The starting design is a nanobody that sits against strands and neighbouring loops of its target, a sensor histidine kinase from Nocardioides.

Starting nanobody: QVQLQESGGGLVQPGGSLRLSCAASGSIFSDSIMGWYRQDPGKGRELVALIETDGQDYYAGSVKGRFTISRDNAKNTVYLEMSSLKPEDTAVYYCNAFGLAPGFEIKHFWGQGTQVTVSS

Target, possibly a single domain of the kinase: MLTTVNADSDRLSRLIAELLDVARIDTGRLSLFPRPADLEVLVQRVVESVRAGTSRPVVLLVSRPLPEAHVDPDKFTQVITNLIENGIRHGEGVVSVSLAALPAEADFSGVLLTVDDEGDGIPEEMRRRVFTKFWKHGERGGSGLGMYIVNGLVRAHGGVLTIDDSPAGGARISIAWPQDDRRQM

Predicted complex (target, then binder):
């Protein structure tokens, strides 16, 4: 009884926070405080925190050197946490987080962040739908708001998010994070 | 080029033990994450065990407590010590290495596989 009530209260509180984030995204009222940040440090902290709560292997791969990226550290942490939790919830095997400098041919300088899982992947025909509100894949989905919020936060930072097949057979979600302030100019 | 060569598979009785070895050639062994996957006919590959560059290891729940992964950097070799083997451990076992390759892509390298059969 008490455990069930506490779990329901925590779930309701999380949903309310997500709905507020959705409302801010929809109205253009997101308050971002971006600054130059070392994404390796931020991602390492998230990976360590997530490892404590799961038996799934979550690994970090870094191609150095990395430039700093212009991000709000709290919002970046929210994005990465959502992506890793998604890989755990919907995928199988290893969740791999990788960081590399964007190639010279890219539209802007910055950092490429990639999250790979080894599950069934995201069918190409569904890739537009994963960013819609309340989209769930099967019974294992959360509120259905996580990817909507991720996409909104990435776009607010001037970043680019893509979904591809992972080499390991699952989903690959990639985010290009700018080095300089590219917020909707 | 990275090449992985497995050895040590075979037929064993239930409750028996085997040691799989995977010798790596090429330049990425000490910088790569190494692991063992297994595959039943008609099914996808399943992660069995993984070992990171710093020696941290992970195990599938079905093998935890029975299997041990280790690496020997002097021999460029990763090992899987399997004990208390069960018929459901019967599969082709594949050595895997992965890390960042030139061009900043995650690259997976696979061995050819070695058969493990647990049967009386």
């Amino acid at each position: 009884m008490l455990t069930t009530v506490n779990a329901d209260s925590d779930r309701l509180s999380r949903l309310i926070a997500e709905l507020l984030d959705v409302a801010r995204i929809d109205t253009g009222r997101l308050s971002l405080f971006p600054r130059p940040a070392d994404l390796e440090v931020l991602v390492q902290r998230v990976v360590e925190s997530v490892r404590a709560g799961t038996s799934r292997p979550v690994v970090l791969l870094v191609s150095r050197p990395l430039p700093e990226a212009h991000v709000d550290p709290d919002k970046f942490t929210q994005v990465i946490t959502n992506l890793i939790e998604n890989g755990i919830r919907h995928g199988e095997g290893v969740v791999s987080v990788s960081l590399a400098a964007l190639p010279a041919e890219a539209d802007f300088s910055g950092v490429l962040l990639t999250v790979d899982d080894e599950g069934d992947g995201i069918p190409e025909e569904m890739r537009r739908r994963v960013f819609t509100k309340f989209w769930k894949h099967g019974e294992r989905g959360g509120s259905g708001l996580g990817m909507y919020i991720v996409n909104g936060l990435v776009r607010a930072h001037g970043g680019v998010l893509t979904i591809d097949d992972s080499p390991a057979g699952g989903a690959r979600i990639s985010i290009a994070w700018p080095q300089d302030d590219r917020r909707q100019m | 080029q990275v090449q992985l060569q497995e050895s040590g598979g075979g037929l064993v009785q239930p409750g028996g033990s085997l040691r799989l070895s995977c010798a790596a050639s090429g330049s990425i062994f000490s910088d790569s994450i190494m692991g063992w996957y297994r595959q039943d006919p008609g099914k996808g590959r399943e992660l069995v065990a993984l070992i990171e560059t710093d020696g941290q290891d992970y195990y599938a729940g079905s093998v935890k407590g029975r299997f041990t992964i280790s690496r020997d950097n002097a021999k460029n070799t990763v090992y899987l010590e399997m004990s208390s083997l069960k018929p459901e451990d019967t599969a082709v076992y594949y050595c895997n290495a992965f890390g960042l390759a030139p061009g900043f892509e995650i690259k997976h390298f696979w061995g050819q596989g070695t058969q493990v059969t647990v049967s009386s």

Every structure and outcome here is a prediction, and nothing comes from a binding experiment. Residues are numbered sequentially along each chain, without an antibody numbering scheme.

The interface is mostly nonpolar. The binder's Leu47 (framework), Leu50 and Tyr58 (CDR2) gather around target Pro57. Its Ile33 (CDR1) and Phe98 (CDR3) cover target Val59 and Leu61, and its Leu100 and Ile106 also lean on Leu61. Target Arg51, on a helix, forms a salt bridge with binder Glu52 and a hydrogen bond with Tyr58. This design is the first reference, and any mutant that outranks the reference takes its place.

Problem: Binder Ala101, in CDR3, has no consistent contact with the target. What does Ala101→Tyr do?

Solution: The mutant ranks better and becomes the reference. Tyr101 finds no lasting partner on the target either, so the contacts do not explain the gain.

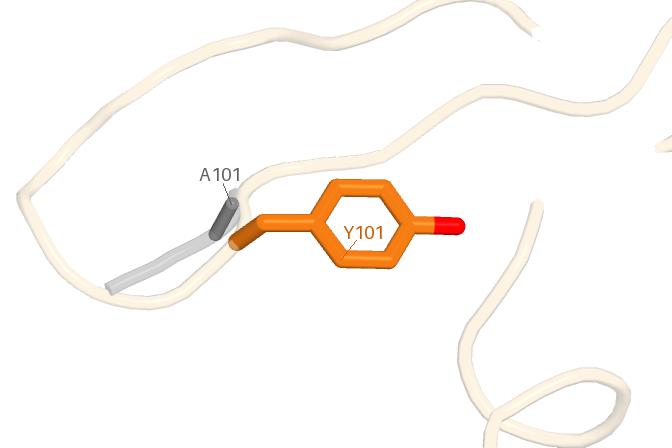
Ala101→Tyr, with the old side chain in gray and the new in orange; target residues, blue in close-ups, are too distant to appear here. The close-ups each come from a single predicted structure, whose polar contacts are dashed; only those that persist from model to model count as bonds in the text.

Problem: In the reference, binder Tyr58 lies against the target's loop residues Arg56 and Pro57. How does Tyr58→Asp fare?

Solution: It ranks far worse, and the nanobody can no longer be placed reliably. A negative charge might seem to suit a nearby arginine, but the short aspartate probably cannot replace a broad ring resting on proline.

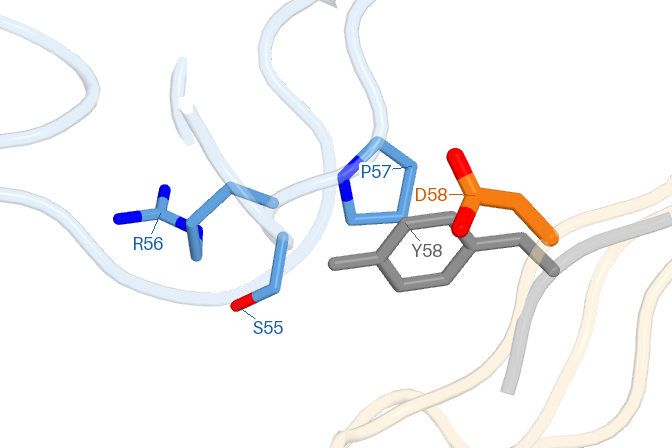
Tyr58→Asp beside target Ser55, Arg56 and Pro57.

Problem: Binder Glu52, in CDR2, pairs with target Arg51 and touches Val59. What follows from Glu52→Arg?

Solution: The replacement is predicted to impair binding and is dropped. Arg52 puts a positive charge beside target Arg51, and binder Leu50 loses contact with target Val94. Turning a salt bridge into a repulsion is the likely cost.

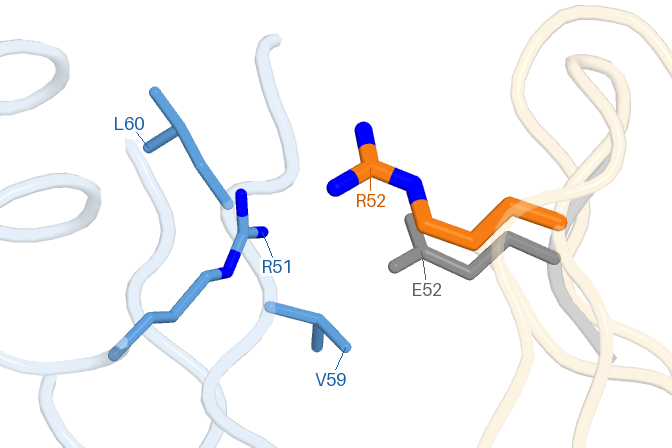
Glu52→Arg with target Arg51, Val59 and Leu60.

Problem: Binder Leu50 nestles against target Pro57 and Val94. What happens with Leu50→Phe?

Solution: This mutant falls far below the reference, with no dependable binding geometry. Phenylalanine is still hydrophobic, so the trouble may be fitting a larger, rigid ring against these loops.

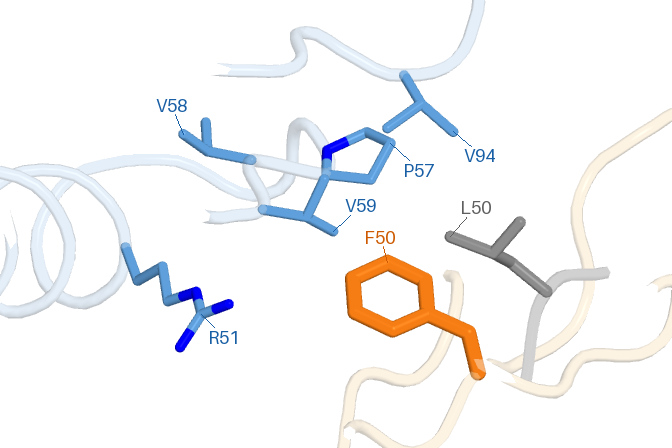
Leu50→Phe among target residues including Pro57, Val59 and Val94.

Problem: Binder Tyr58 rests on target Arg56 and Pro57, while binder Phe98 now only grazes target Val59, Val94 and Ser96. How do Tyr58→Phe and Phe98→His do together?

Solution: The pair ranks far worse and leaves the modelled complex uncertain. One replacement removes a hydroxyl and the other brings a more polar ring to a largely nonpolar surface, but this mutant alone cannot separate their effects.

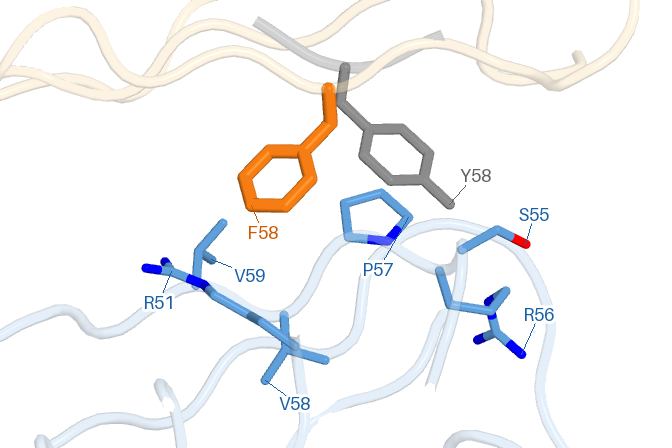
Tyr58→Phe in the double mutant, with target Arg51 and Ser55 through Val59.

Problem: What does Tyr58→Phe do by itself, at the same contact with target Arg56 and Pro57?

Solution: It ranks worse, so tyrosine stays. Phe58 still lies on both residues and also meets target Ser55, which suggests that the hydroxyl offers something beyond packing, perhaps a polar contact like the one with Arg51 in the starting design. The loss is smaller than the pair's, implying that His98 adds a cost there.

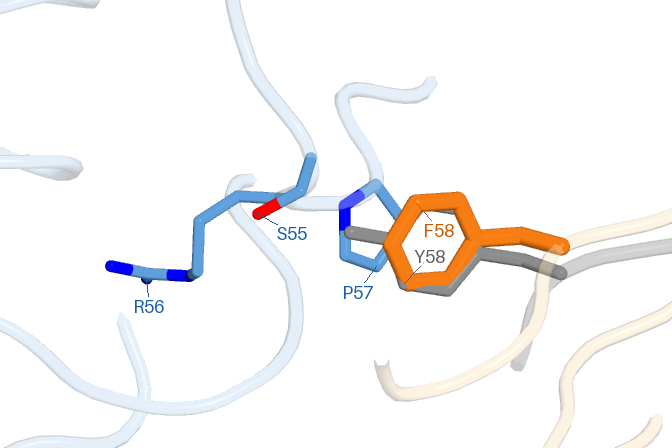
Tyr58→Phe next to target Ser55, Arg56 and Pro57.

Problem: Tyr58→Glu trades the binder's ring on target Arg56 and Pro57 for an acid with more reach than aspartate. Where does it rank?

Solution: Far below the reference, with no trustworthy placement on the target. Both acids do much worse while phenylalanine costs less, so the ring appears to matter most and the hydroxyl to add to it.

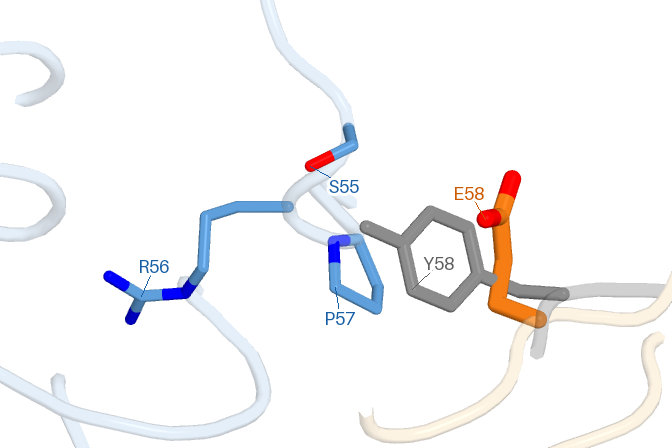
Tyr58→Glu by the target loop of Ser55, Arg56 and Pro57.

Problem: Binder Gly99, in CDR3, just brushes target Leu61. What is the effect of Gly99→Leu?

Solution: Predicted binding is greatly impaired, and no clear arrangement of the two proteins emerges. There may be no room for leucine, or CDR3 may need a backbone shape that glycine adopts more easily.

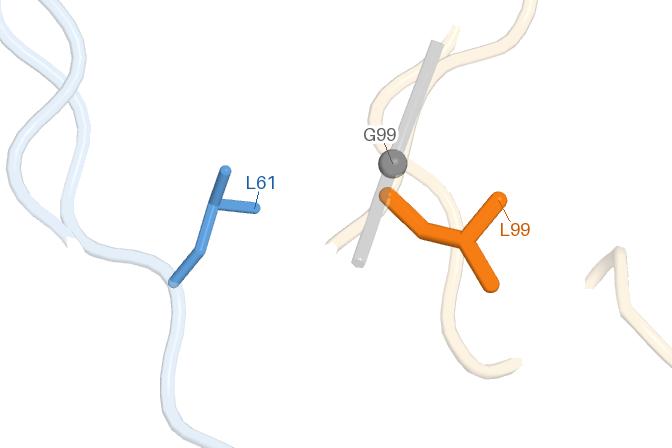
Gly99→Leu near target Leu61.

Problem: Binder Ile33 contacts target Val59, and binder His108, in CDR3, contacts the target's loop residue Pro167. What comes of Ile33→Val with His108→Tyr?

Solution: The mutant ranks better, and both replacements join the reference. Val33 only skims target Val59 and Leu61, whereas Tyr108 covers Ala168 as well as Pro167. Binder Leu100 also gains a contact with target Ser98. Wider coverage by the tyrosine is a plausible reason, though neither replacement is tested alone.

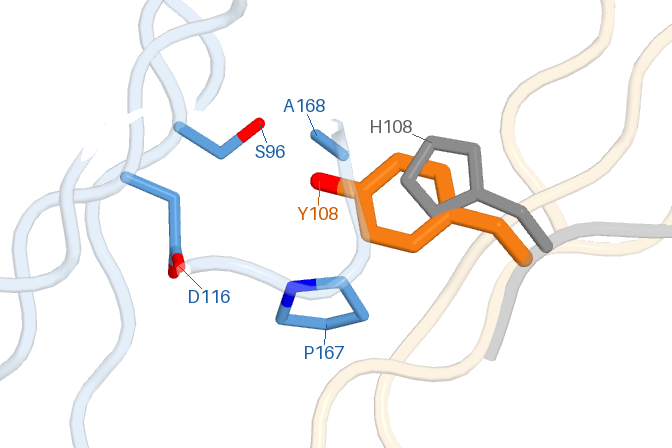
His108→Tyr with target Ser96, Asp116, Pro167 and Ala168.

Problem: Binder Leu50 still sits against target Pro57 and Val94. How does Leu50→Ala compare?

Solution: It ranks far worse, and the binder's position becomes uncertain. Alanine probably leaves a gap where leucine spans the two target residues. Taken with the phenylalanine result, this points to a site that is particular about size and shape.

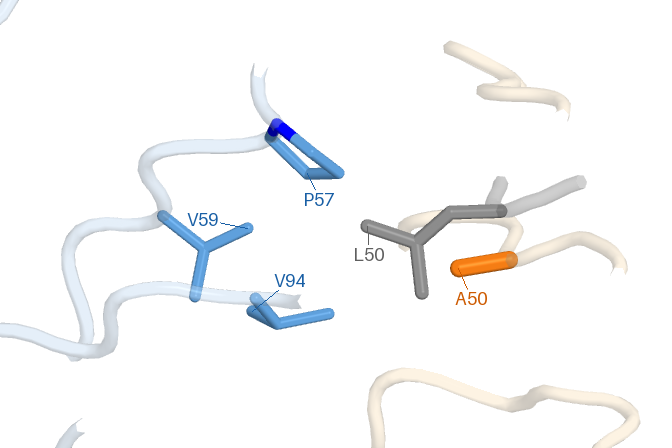
Leu50→Ala facing target Pro57, Val59 and Val94.

Problem: In the current reference, binder Phe98 lies on target Val59 and Leu61, and binder Tyr108 on target Pro167 and Ala168. What do Phe98→Leu and Tyr108→Arg bring?

Solution: Together they are predicted to impair binding severely, and the complex cannot be modelled with confidence. Losing two aromatic surfaces from nonpolar patches could account for this, although the share of each is unknown.

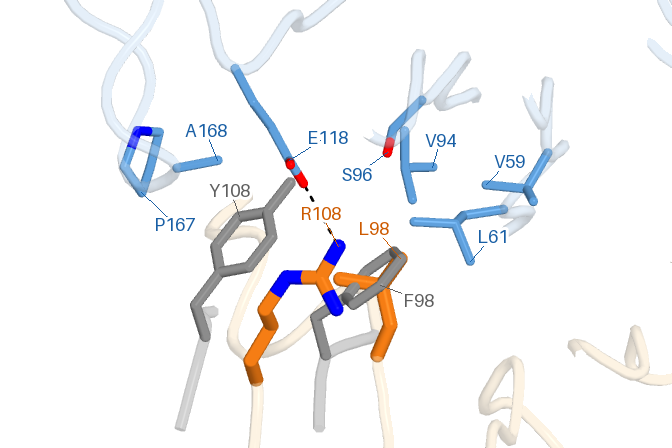
Phe98→Leu and Tyr108→Arg, with target residues including Val59, Leu61, Glu118 and Pro167.

Problem: With the same binder rings on target Val59 and Leu61 and on Pro167 and Ala168, what if Phe98→Leu comes with Tyr108→Asp?

Solution: This combination also ranks far worse and yields no reliable pose. Opposite charges at position 108 end alike, but both mutants carry Leu98, so charge cannot be singled out as the cause.

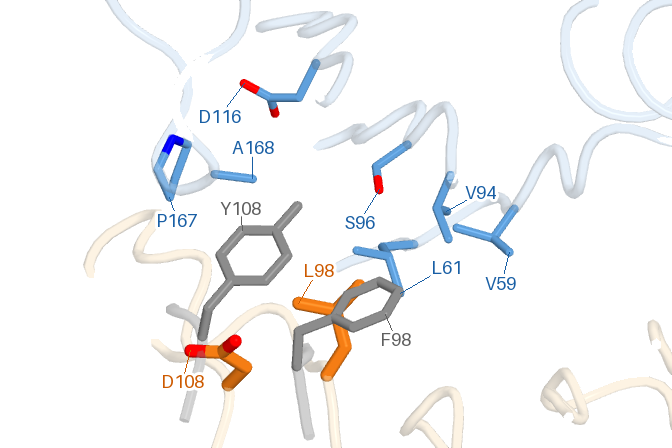
Phe98→Leu and Tyr108→Asp, with target residues including Val59, Leu61, Asp116 and Pro167.

Problem: Binder Glu105, in CDR3, makes glancing contact with target Arg172, while Tyr108 covers target Pro167 and Ala168. How do Glu105→Leu and Tyr108→Ile fare?

Solution: They rank far below the reference, leaving the binding mode unresolved. The mutant gives up both a negative charge near arginine and a flat ring on proline, and either loss might be responsible.

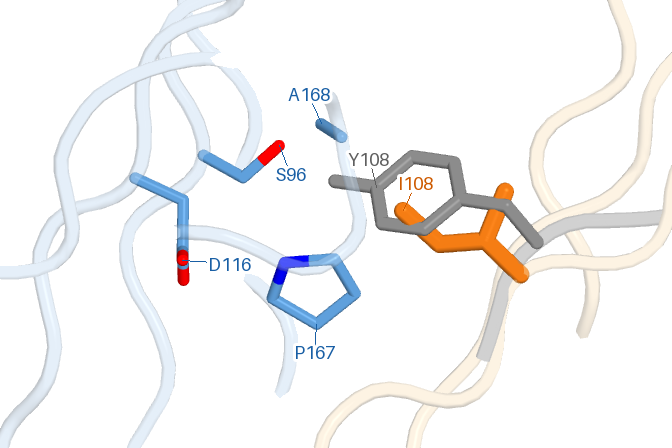
Tyr108→Ile beside target Ser96, Asp116, Pro167 and Ala168.

Problem: Tyr108→Met alone exchanges the binder's ring on target Pro167 and Ala168 for a flexible, nonpolar chain. What is the result?

Solution: The ranking drops steeply, and no convincing complex is predicted. Hydrophobic character alone seems insufficient here. A preference for a ring would fit every variant at this position, since histidine and tyrosine both give a defined interface and none of the mutants without a ring does.

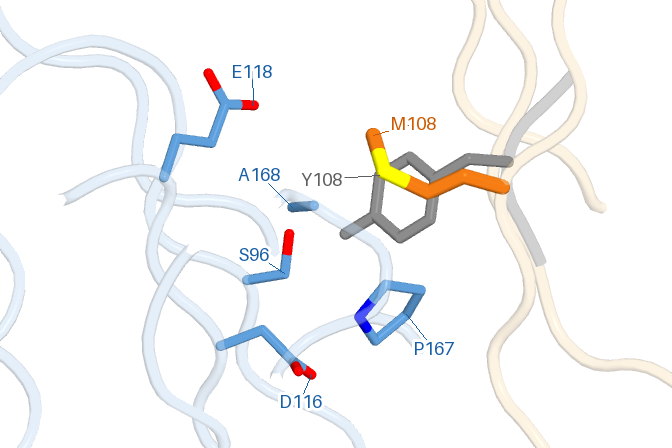
Tyr108→Met with target Ser96, Asp116, Glu118, Pro167 and Ala168.

Problem: Binder Gln56, in CDR2, lightly touches target Arg51. What does Gln56→Lys do?

Solution: It ranks far better and becomes the reference. Lys56 sits near the like-charged Arg51, so its own contact does not explain the gain. Elsewhere, binder Gly103 gains a backbone hydrogen bond to target Ser63, while binder Tyr58 and Phe104 lose contacts with target Ser55 and Ala100, respectively. The nanobody may be settling a little differently across the surface.

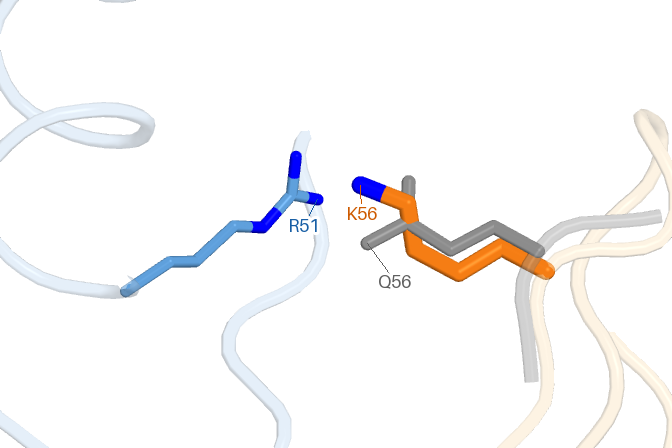
Gln56→Lys next to target Arg51.

That mutant is the best design overall. It carries Ile33→Val, Gln56→Lys, Ala101→Tyr and His108→Tyr, ranks far better than the start, and has a confidently predicted interface.

Final nanobody: QVQLQESGGGLVQPGGSLRLSCAASGSIFSDSVMGWYRQDPGKGRELVALIETDGKDYYAGSVKGRFTISRDNAKNTVYLEMSSLKPEDTAVYYCNAFGLYPGFEIKYFWGQGTQVTVSS

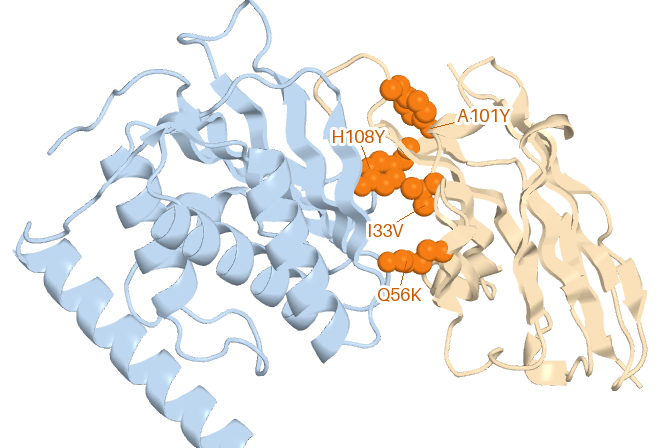
The final complex, with the target in pale blue, the binder in pale orange and the side chains that differ from the start as orange spheres.

For this target, the predictions favor a closely fitted nonpolar centre. Binder Leu47 and Leu50 cover target Pro57 and Val94, with leucine preferred at 50 over a larger or smaller side chain, and tyrosine preferred at 58 beside the same proline. In CDR3, Phe98, Leu100 and Ile106 surround target Leu61, and an aromatic ring at 108 lies on target Pro167 and Ala168.

Around that centre, the favored design has matched polar partners. Binder Glu52 and Glu105 form salt bridges with target Arg51 and Arg172, binder Tyr37 and Tyr108 hydrogen-bond to target Glu118 and Asp116, and backbone hydrogen bonds link binder Gly103 and Ile106 to target Ser63 and Arg172. Lysine at 56 and tyrosine at 101 are favored too, for reasons their contacts do not reveal.

The predictions argue against an acid at binder position 58, arginine at 52, leucine in place of Gly99 and removal of the ring at 108. Phe98 and Glu105 are also worth keeping, though the evidence against replacing them comes only from double mutants.